# Mutations in a nanobody modelled against a Prevotella CdiA nuclease domain

The binder, a nanobody, covered a face of β-strands and adjoining loops on its target, the tRNA nuclease CdiA C-terminal domain-containing protein from Prevotella. All structures and outcomes were computed, and none was measured in the laboratory.

Target: MYLDSEKSDKFKASTPDGKIEKFAMDVKTIGKTGKYIIKSTLEKASRQGARTVVLMQGTKKMTRQYVERQISLFQQKSPKRARDKMEYVIVVGASGNVHRHKLK

Starting nanobody: QVQLQESGGGLVQAGGSLRLSCTVSGRTEGIFTMGWFRQAAGKGREFVAAMLVEFDVTYHTDSVKGRFTISKDSAKNTMYLQMNSLKPEDTAVYYCAHSTRFGNLVNENRYGNWGQGTQVTVSS

Here is the predicted structure of the unmutated complex.
């Protein structure tokens, strides 16, 4: 499958005020769970300039509760510079569920 | 208001291919999803594929995975469904859909805007 080199927000539809919001983003499939897997993923993405991270569920152990705990750890224990930049974490479940976690 | 128009349907032999198009007009806000659903005669409408368009994240139902590919051409405001290795069971009216709400991608009730549909018929 060939994708346009431009990202999905380039459909010519726009917001009511005429502004198209573009996110620096990272997309990561999470295939295992551990004490800090998602927290570390968010920190790395933040260092690379991402304001939104999309997490694809790669294991049934990646429950909503696990994700929420990891986001909480990120907000409580990660460096302030990393926390302050991250706006959204979007979780795409294996069954098609999409949840948005607004951090700011 | 978003408006959607499907095209590309038709009659094809089993094993063949078709590419459906969904042209999008009007305004949409921020992050949005485009989807393909289908409805066979006498059956409910079922999920085929969707794209979280801003992020190029795609999801396909198991029965079409590996055979159908959802894609987009942003310059033309068009979403595609490339359908390969078609089977008689794929015969249906295919609908494209649009949503700005988050939720389950496979749940048709989350999509607020729909096209009129295009018929795909796969003969044996």
């Amino acid at each position: 499958m060939y994708l346009d080199s431009e990202k999905s927000d380039k459909f010519k539809a726009s917001t009511p005020d005429g502004k198209i919001e573009k996110f620096a983003m990272d997309v990561k499939t999470i295939g295992k769970t551990g004490k800090y897997i998602i927290k570390s993923t968010l920190e790395k993405a933040s260092r690379q300039g991402a304001r939104t991270v999309v997490l694809m569920q790669g294991t049934k152990k990646m429950t909503r509760q696990y994700v929420e705990r990891q986001i909480s750890l990120f907000q409580q224990k990660s460096p302030k510079r990393a926390r302050d930049k991250m706006e959204y974490v979007i979780v795409v479940g294996a069954s098609g569920n999409v949840h948005r976690h607004k951090l700011k | 208001q978003v408006q959607l128009q499907e095209s590309g349907g038709g009659l094809v032999q089993a094993g063949g291919s078709l590419r459906l198009s969904c042209t999008v007009s009007g305004r949409t806000e921020g992050i949005f999803t485009m989807g393909w659903f289908r409805q066979a005669a006498g059956k409910g409408r079922e999920f085929v594929a969707a794209m979280l368009v801003e992020f190029d994240v795609t999801y396909h139902t198991d029965s079409v995975k590996g055979r159908f590919t959802i894609s987009k051409d942003s310059a033309k405001n068009t979403m595609y469904l490339q359908m390969n290795s078609l089977k008689p069971e794929d015969t249906a009216v295919y609908y494209c859909a649009h949503s700005t709400r988050f939720g389950n991608l496979v749940n048709e009730n989350r999509y607020g805007n729909w096209g009129q549909g295009t018929q795909v018929t796969v003969s044996s």

Numbering ran sequentially along each chain, without an antibody scheme. Each trial mutated the current lead, initially the starting nanobody, and was compared with it. Only mutations from an improved variant were carried forward.

## Trial 1: G103A+L105N

G103A+L105N likely made the nanobody a looser binder. In CDR3, Gly103 and Leu105 had formed backbone hydrogen bonds with target Val98 and Gly96, respectively, and Leu105 had packed against both. The variant could not be placed confidently, but polar asparagine may have covered that nonpolar spot poorly.

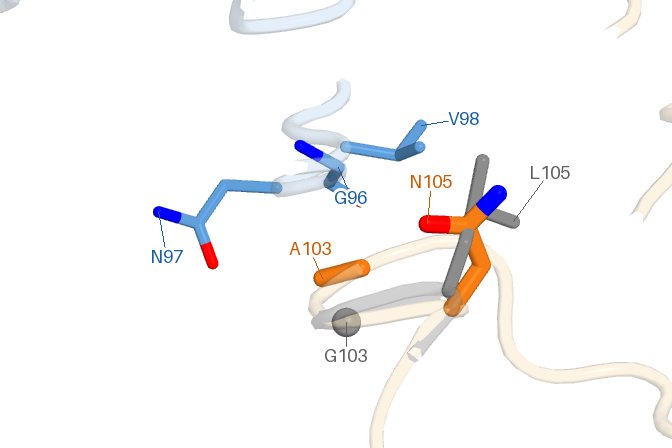
G103A+L105N, overlaid on the earlier pose near target Gly96, Asn97 and Val98, with old side chains gray, new ones orange and target residues blue. These views use one predicted model apiece and draw its polar contacts as dashes; some don't hold up in repeat predictions, and the text doesn't count them.

## Trial 2: Y59A+F102G

The predicted outcome of Y59A+F102G was a loss of binding, with no reliable pose. CDR2 Tyr59 had lain along target Ala94, Ser95 and Gly96, hydrogen-bonding to the Ala94 backbone, while CDR3 Phe102 had covered target Ile90, Val98 and Arg100. Removing both rings presumably left these surfaces exposed.

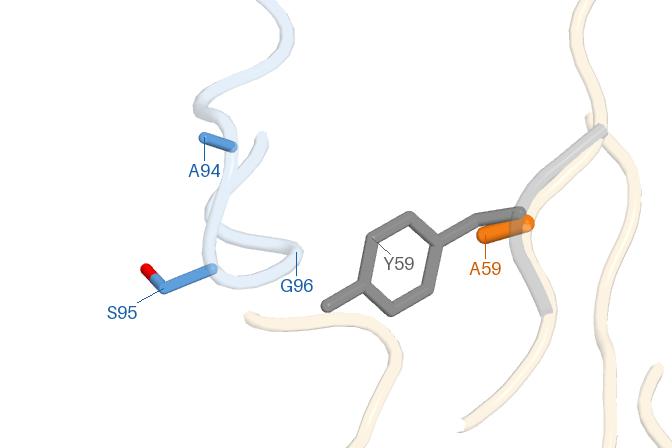
Y59A, overlaid on the earlier pose near target Ala94, Ser95 and Gly96.

## Trial 3: R27K+L52E

With R27K+L52E in the sequence, predicted affinity was lower. CDR1 Arg27 had made no stable contact, and CDR2 Leu52 had only grazed target Ile90. The new pose was uncertain, though a charge beside this hydrophobic strand could have been costly.

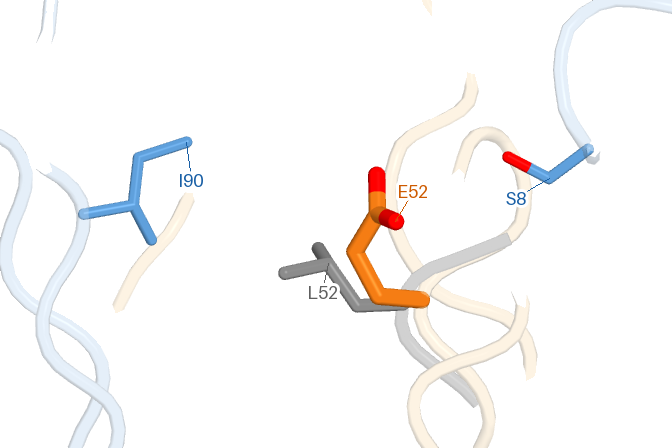
L52E, overlaid on the earlier pose near target Ser8 and Ile90.

## Trial 4: R27N+G103D

R27N+G103D likely left binding neither tighter nor looser. Binder position 27 still lacked a stable contact, and Asp103 retained the hydrogen bond to target Val98, which used only backbone atoms. The pose shifted, separating Tyr59 from target Ser95 and loosening the packing of Asn104 on target Asn97.

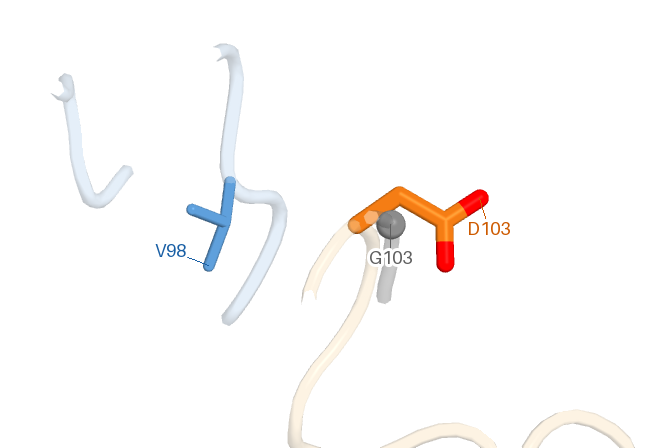
G103D near target Val98.

## Trial 5: G103N+L105E

The computed result of G103N+L105E was weaker binding, and the pose was unresolved. Both CDR3 positions had paired with the target backbone. Because position 103 had tolerated aspartate, the likelier cause was charged glutamate where Leu105 had covered target Gly96 and Val98.

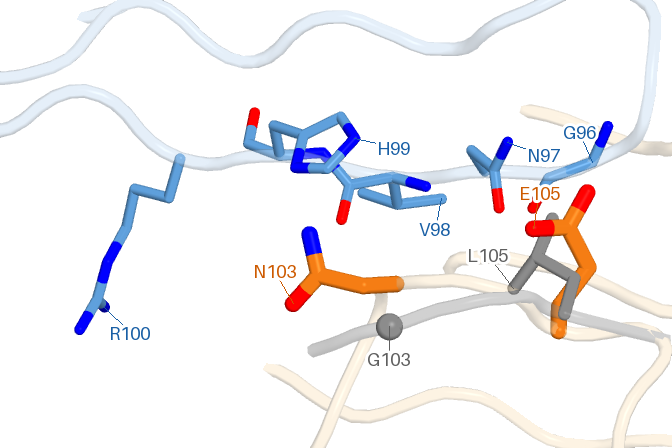
G103N+L105E, overlaid on the earlier pose near target Gly96 through Arg100.

## Trial 6: R27K+L52Y+Y59R

Once R27K+L52Y+Y59R was introduced, expected affinity fell, and no dependable pose emerged. Flexible arginine may have replaced the flat Tyr59 ring poorly against target Ala94 through Gly96. The bulkier Tyr52, near target Ile90, could also have contributed.

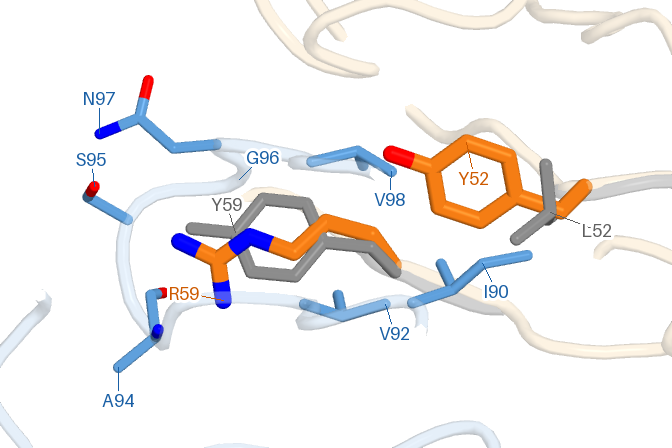
Y59R+L52Y, overlaid on the earlier pose near target Ile90, Val92 and Ala94 through Val98.

## Trial 7: Y59F+F102I+L105F

Y59F+F102I+L105F was predicted to loosen binding, and its placement was uncertain. Phe59 lacked the hydroxyl for bonding to target Ala94, Ile102 offered no ring to target Ile90 and Arg100, and Phe105 added bulk by target Val98. Hydrophobicity alone appeared insufficient at these positions.

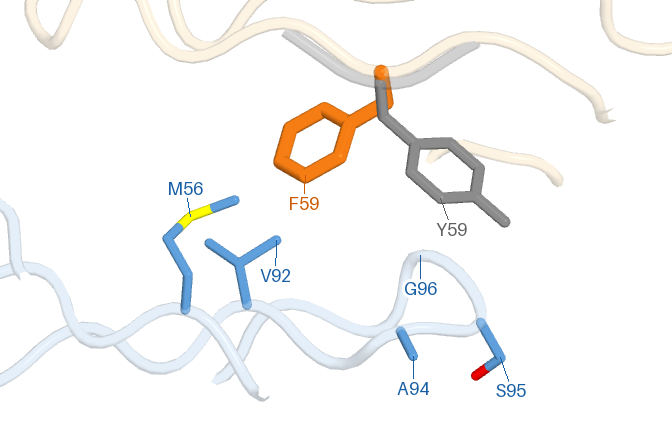
Y59F, overlaid on the earlier pose near target Met56, Val92, Ala94, Ser95 and Gly96.

## Trial 8: G30S+F32S+G103R

The outcome of G30S+F32S+G103R was no real change in predicted binding. In CDR1, Gly30 had lacked stable contacts and Phe32 had rested on target Phe11. Neither that ring nor glycine at 103 seemed essential at this stage, although the absence of a trustworthy pose weakened this inference.

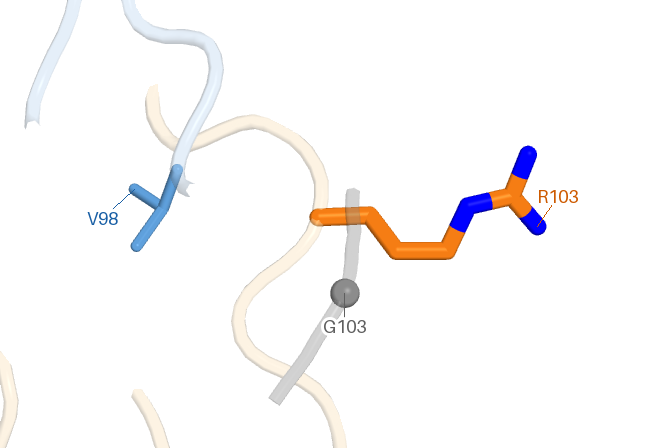
G103R near target Val98.

## Trial 9: E29M+F32L+Y59N

With E29M+F32L+Y59N, modelled affinity was lower and the pose indeterminate. Glu29 had held no stable contact, and the preceding trial had tolerated removal of the Phe32 ring. Suspicion therefore fell on Asn59, probably too short to stand in for tyrosine along the target Ala94 loop.

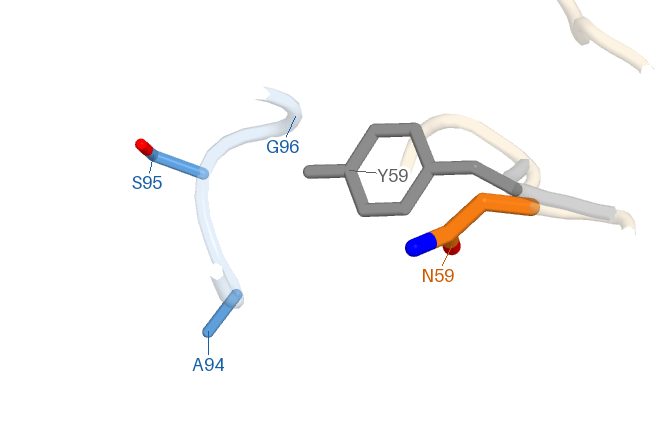
Y59N, overlaid on the earlier pose near target Ala94, Ser95 and Gly96.

## Trial 10: L52F+F55M+L105H

L52F+F55M+L105H likely produced a looser binder, again without a credible pose. CDR2 Phe55 had sat on target Met25, Thr52, Val54 and Ile90, a largely hydrophobic patch that methionine may have filled less well. Its effect could not be separated from those of the rings added at binder positions 52 and 105.

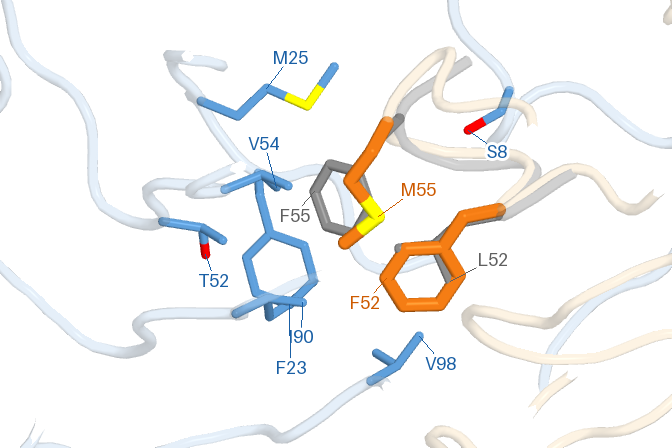
F55M+L52F, overlaid on the earlier pose among target residues including Met25, Thr52, Val54 and Ile90.

## Trial 11: T28D+F32V

The predicted outcome of T28D+F32V was a gain in binding, making this variant the current lead. Thr28 had lacked stable contacts, whereas Asp28 brushed target Asp9 and Lys10. Val32 gave up the packing on target Phe11.

The pose shifted: framework Val24 packed against target Lys10, the Gly26 backbone hydrogen-bonded to that lysine, and Val57 reached target Val54, while Tyr59 left target Ser95. This repositioning may have mattered more than either side chain.

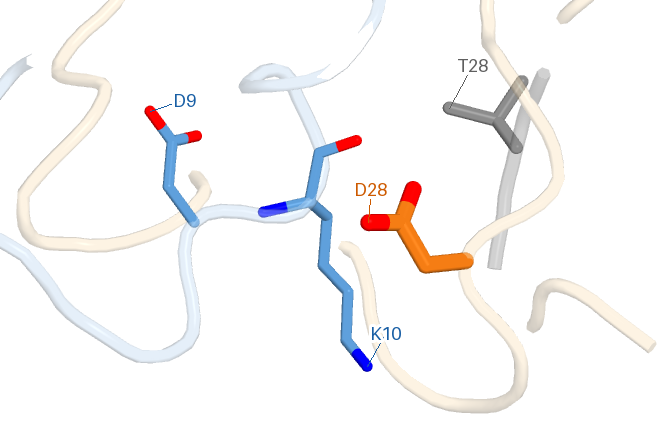
T28D near target Asp9 and Lys10, with the old binder overlaid on the new pose.

## Trial 12: V32F+E54A+F102W

With V32F+E54A+F102W in place, predicted affinity was higher, and the variant became the current lead. The restored Phe32 now packed against target Thr15 and Pro16. In CDR2, Glu54 had grazed target Met25, whereas the small Ala54 settled against target Ala13.

Trp102 kept the contacts with target Ile90, Val98 and Arg100, extended over Thr15 through Asp17, and hydrogen-bonded to Asp17, as its indole NH allowed. Together the mutations appeared to recruit this target loop, although Val57 lost its contact with target Val54.

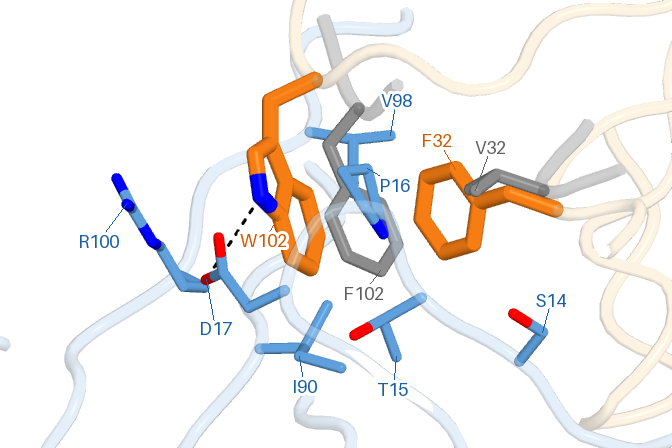
F102W+V32F near target Ser14 through Asp17, Ile90, Val98 and Arg100.

## Trial 13: W102Y+L105M+N109G

W102Y+L105M+N109G likely gave a tighter binder and replaced the current lead. Tyr102 lost contact with target Thr15 and Val98 but remained a ring that hydrogen-bonded to Asp17. Met105 preserved leucine's interactions, and CDR3 position 109 stayed out of stable contact. Phe32 gained target Val98, and framework Lys72 no longer lay near the like charge of target Lys22. Either change might have helped, but no mutation was isolated.

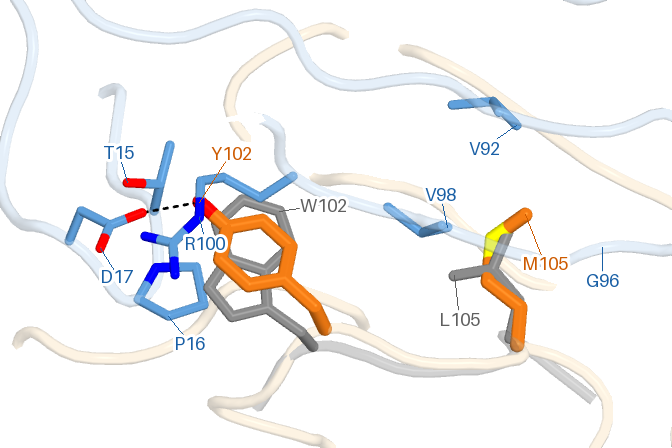
W102Y+L105M near target Thr15, Pro16, Asp17, Val92, Gly96, Val98 and Arg100.

## Trial 14: F32V+Y102F+E108F

The computed outcome of F32V+Y102F+E108F was a large loss of binding. Val32 merely grazed target Ser14, abandoning Thr15, Pro16 and Val98. Phe102, lacking a hydroxyl, lost target Asp17 and Pro16, while CDR3 position 108 made no stable contact before or after. Valine and phenylalanine had occupied 32 and 102 in an earlier lead, so the loss probably reflected undoing the later grip on this target loop.

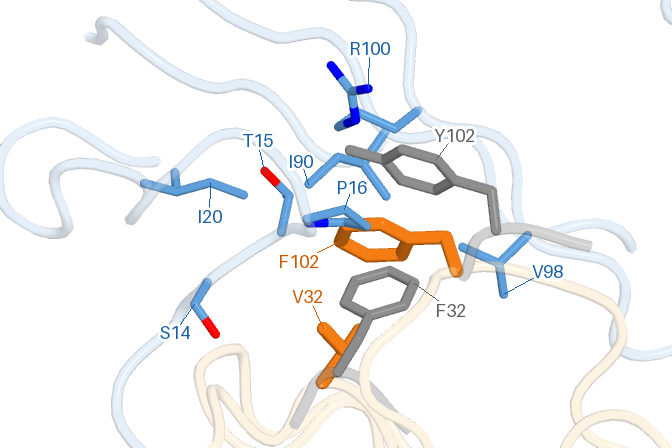
Y102F+F32V near target Ser14, Thr15, Pro16, Ile20, Ile90, Val98 and Arg100.

## Trial 15: T100S+R110Y

Once T100S+R110Y was introduced, expected affinity rose, and both CDR3 mutations entered the current lead. Ser100, like threonine, only skimmed target Pro16, and neither residue at 110 made stable contact, so their own contacts did not explain the gain. An indirect effect was possible, since Tyr102 gained target Val98 and His99 and Phe55 gained target Thr52, although Tyr59 lost a hydrogen bond to the target Ser95 backbone.

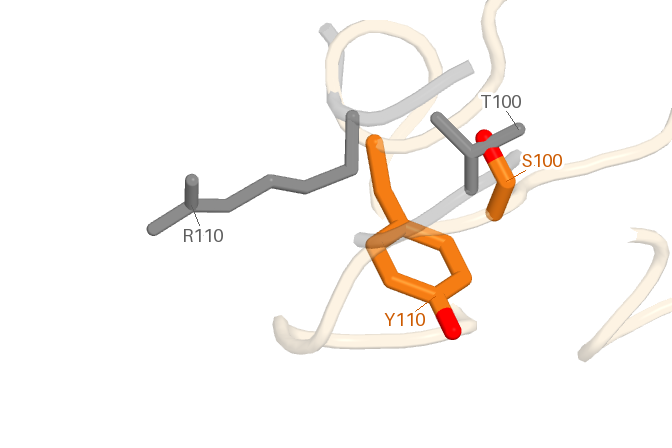
T100S+R110Y, with no target residue close enough to be drawn.

## Trial 16: M34W+V57W

M34W+V57W likely made the nanobody a much looser binder, and it could not be positioned reliably. CDR1 Met34 had packed against target Phe11, and CDR2 Val57 against target Val27 and Met56. Tryptophan may have been too large for one or both sites.

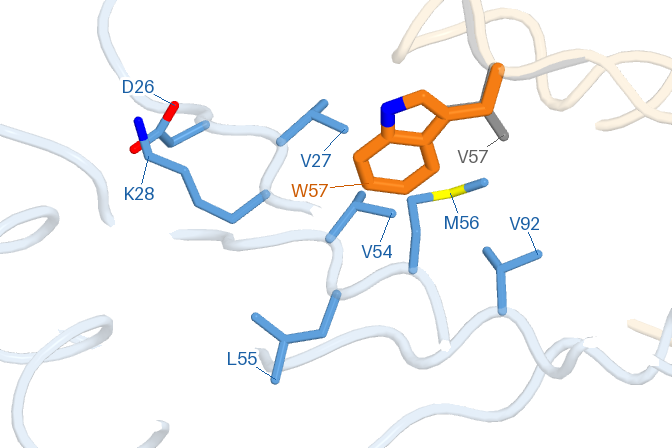
V57W, overlaid on the earlier pose among target residues including Val27, Val54 and Met56.

## Trial 17: G26Y+F55L+Y59N

The predicted result of G26Y+F55L+Y59N was a severe loss of binding, with no convincing pose. The Gly26 backbone had bonded to target Lys10, and Tyr59 to target Ala94. Phe55 had spanned target Thr15, Ile20, Met25, Val27, Thr52, Val54 and Ile90, probably too broad a patch for leucine. Any of the mutations could have been responsible.

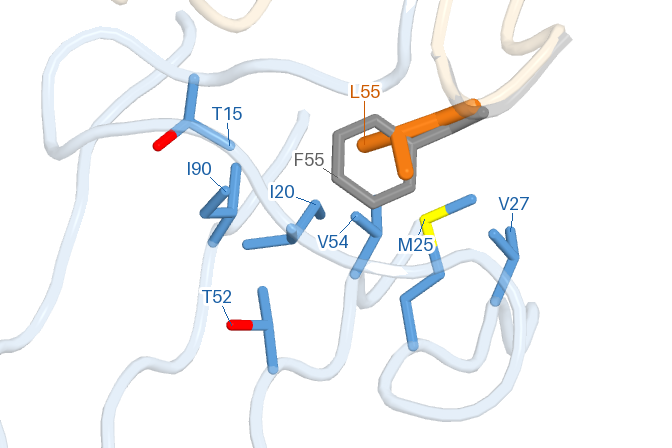
F55L, overlaid on the earlier pose near target Thr15, Ile20, Met25, Val27, Thr52, Val54 and Ile90.

## Trial 18: G26Q+Y102L

With G26Q+Y102L, modelled affinity was far lower. Gln26 lost the backbone hydrogen bond to target Lys10. Leu102, with neither ring nor hydroxyl, retained only target Pro16 and Val98. The pose shifted, pulling Val24 and Ile31 from target Lys10 and Phe32 from target Thr15, which suggested that both anchoring regions had weakened.

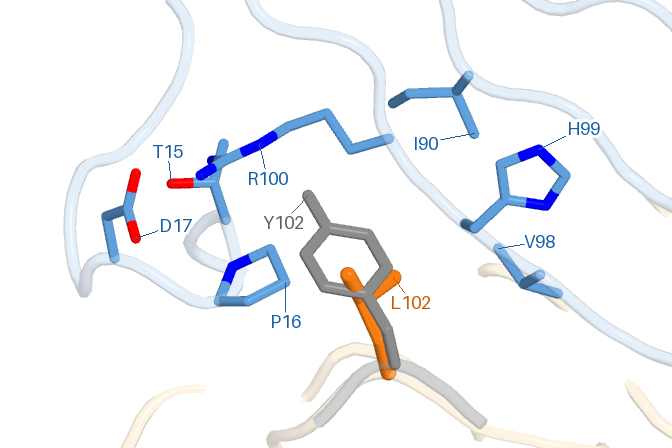
Y102L near target Thr15, Pro16, Asp17, Ile90, Val98, His99 and Arg100.

## Trial 19: I31V+F32M+A54Y

I31V+F32M+A54Y was predicted to loosen binding greatly. The shorter CDR1 Val31 kept target Phe11 but lost Lys10, and Met32 held none of phenylalanine's contacts. Tyr54 exchanged target Ala13 for Lys12, Met25 and a hydrogen bond to the Lys22 backbone. These additions apparently failed to compensate, and Phe55 also lost target Thr15 and Val27.

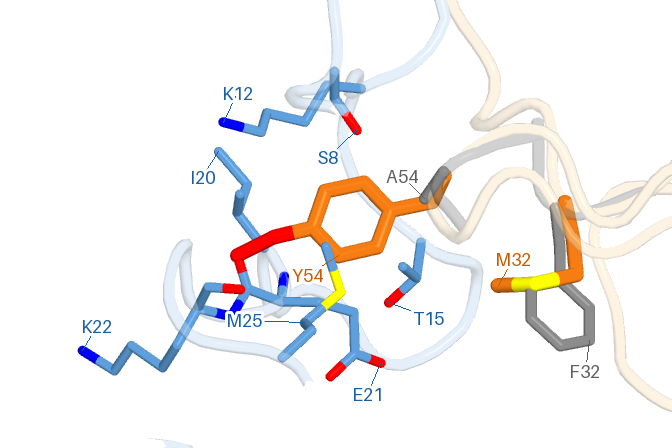
A54Y+F32M near target Ser8, Lys12, Thr15, Ile20, Glu21, Lys22 and Met25.

## The final design and the target's preferences

The best design came from trial 15 and carried T28D+E54A+T100S+F102Y+L105M+N109G+R110Y. It was predicted to bind far better than the starting nanobody, through a confidently modelled interface.

Final nanobody: QVQLQESGGGLVQAGGSLRLSCTVSGRDEGIFTMGWFRQAAGKGREFVAAMLVAFDVTYHTDSVKGRFTISKDSAKNTMYLQMNSLKPEDTAVYYCAHSSRYGNMVNEGYYGNWGQGTQVTVSS

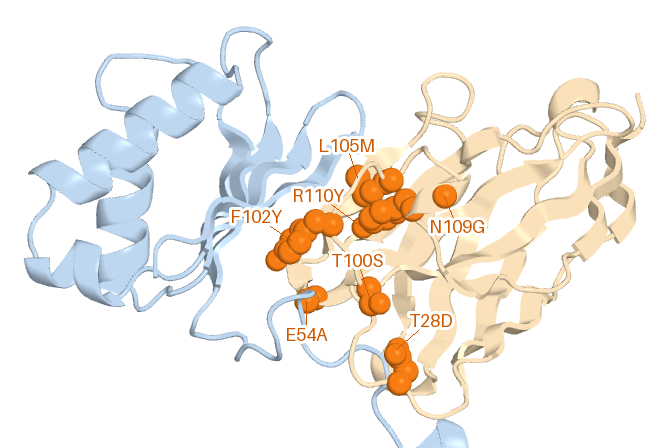
The final complex, with the target pale blue, the binder pale orange and side chains differing from the start as orange spheres.

Although mutations were always combined, the predictions favored aromatic residues at four binder positions. Phe55 covered the hydrophobic strands, Tyr59 bonded to the target Ala94 backbone, and, in the later pose, Phe32 lay against target Thr15, Pro16 and Val98. Position 102 did best with a ring able to donate a hydrogen bond to target Asp17.

Around these, the predictions favored leucine or methionine at binder position 105, with backbone pairing from 103 and 105 to target Val98 and Gly96. They also favored keeping Val24, Gly26, Ile31 and Met34 against target Lys10 and Phe11, along with Leu52 and the compact Ala54 and Val57. Binder positions 27 and 103 appeared tolerant in early trials. The changes to avoid, on these predictions, were replacing Phe55 or Tyr59, removing the ring or donor at 102, placing polar or aromatic residues at 105, and adding bulk at 26, 34, 54 or 57.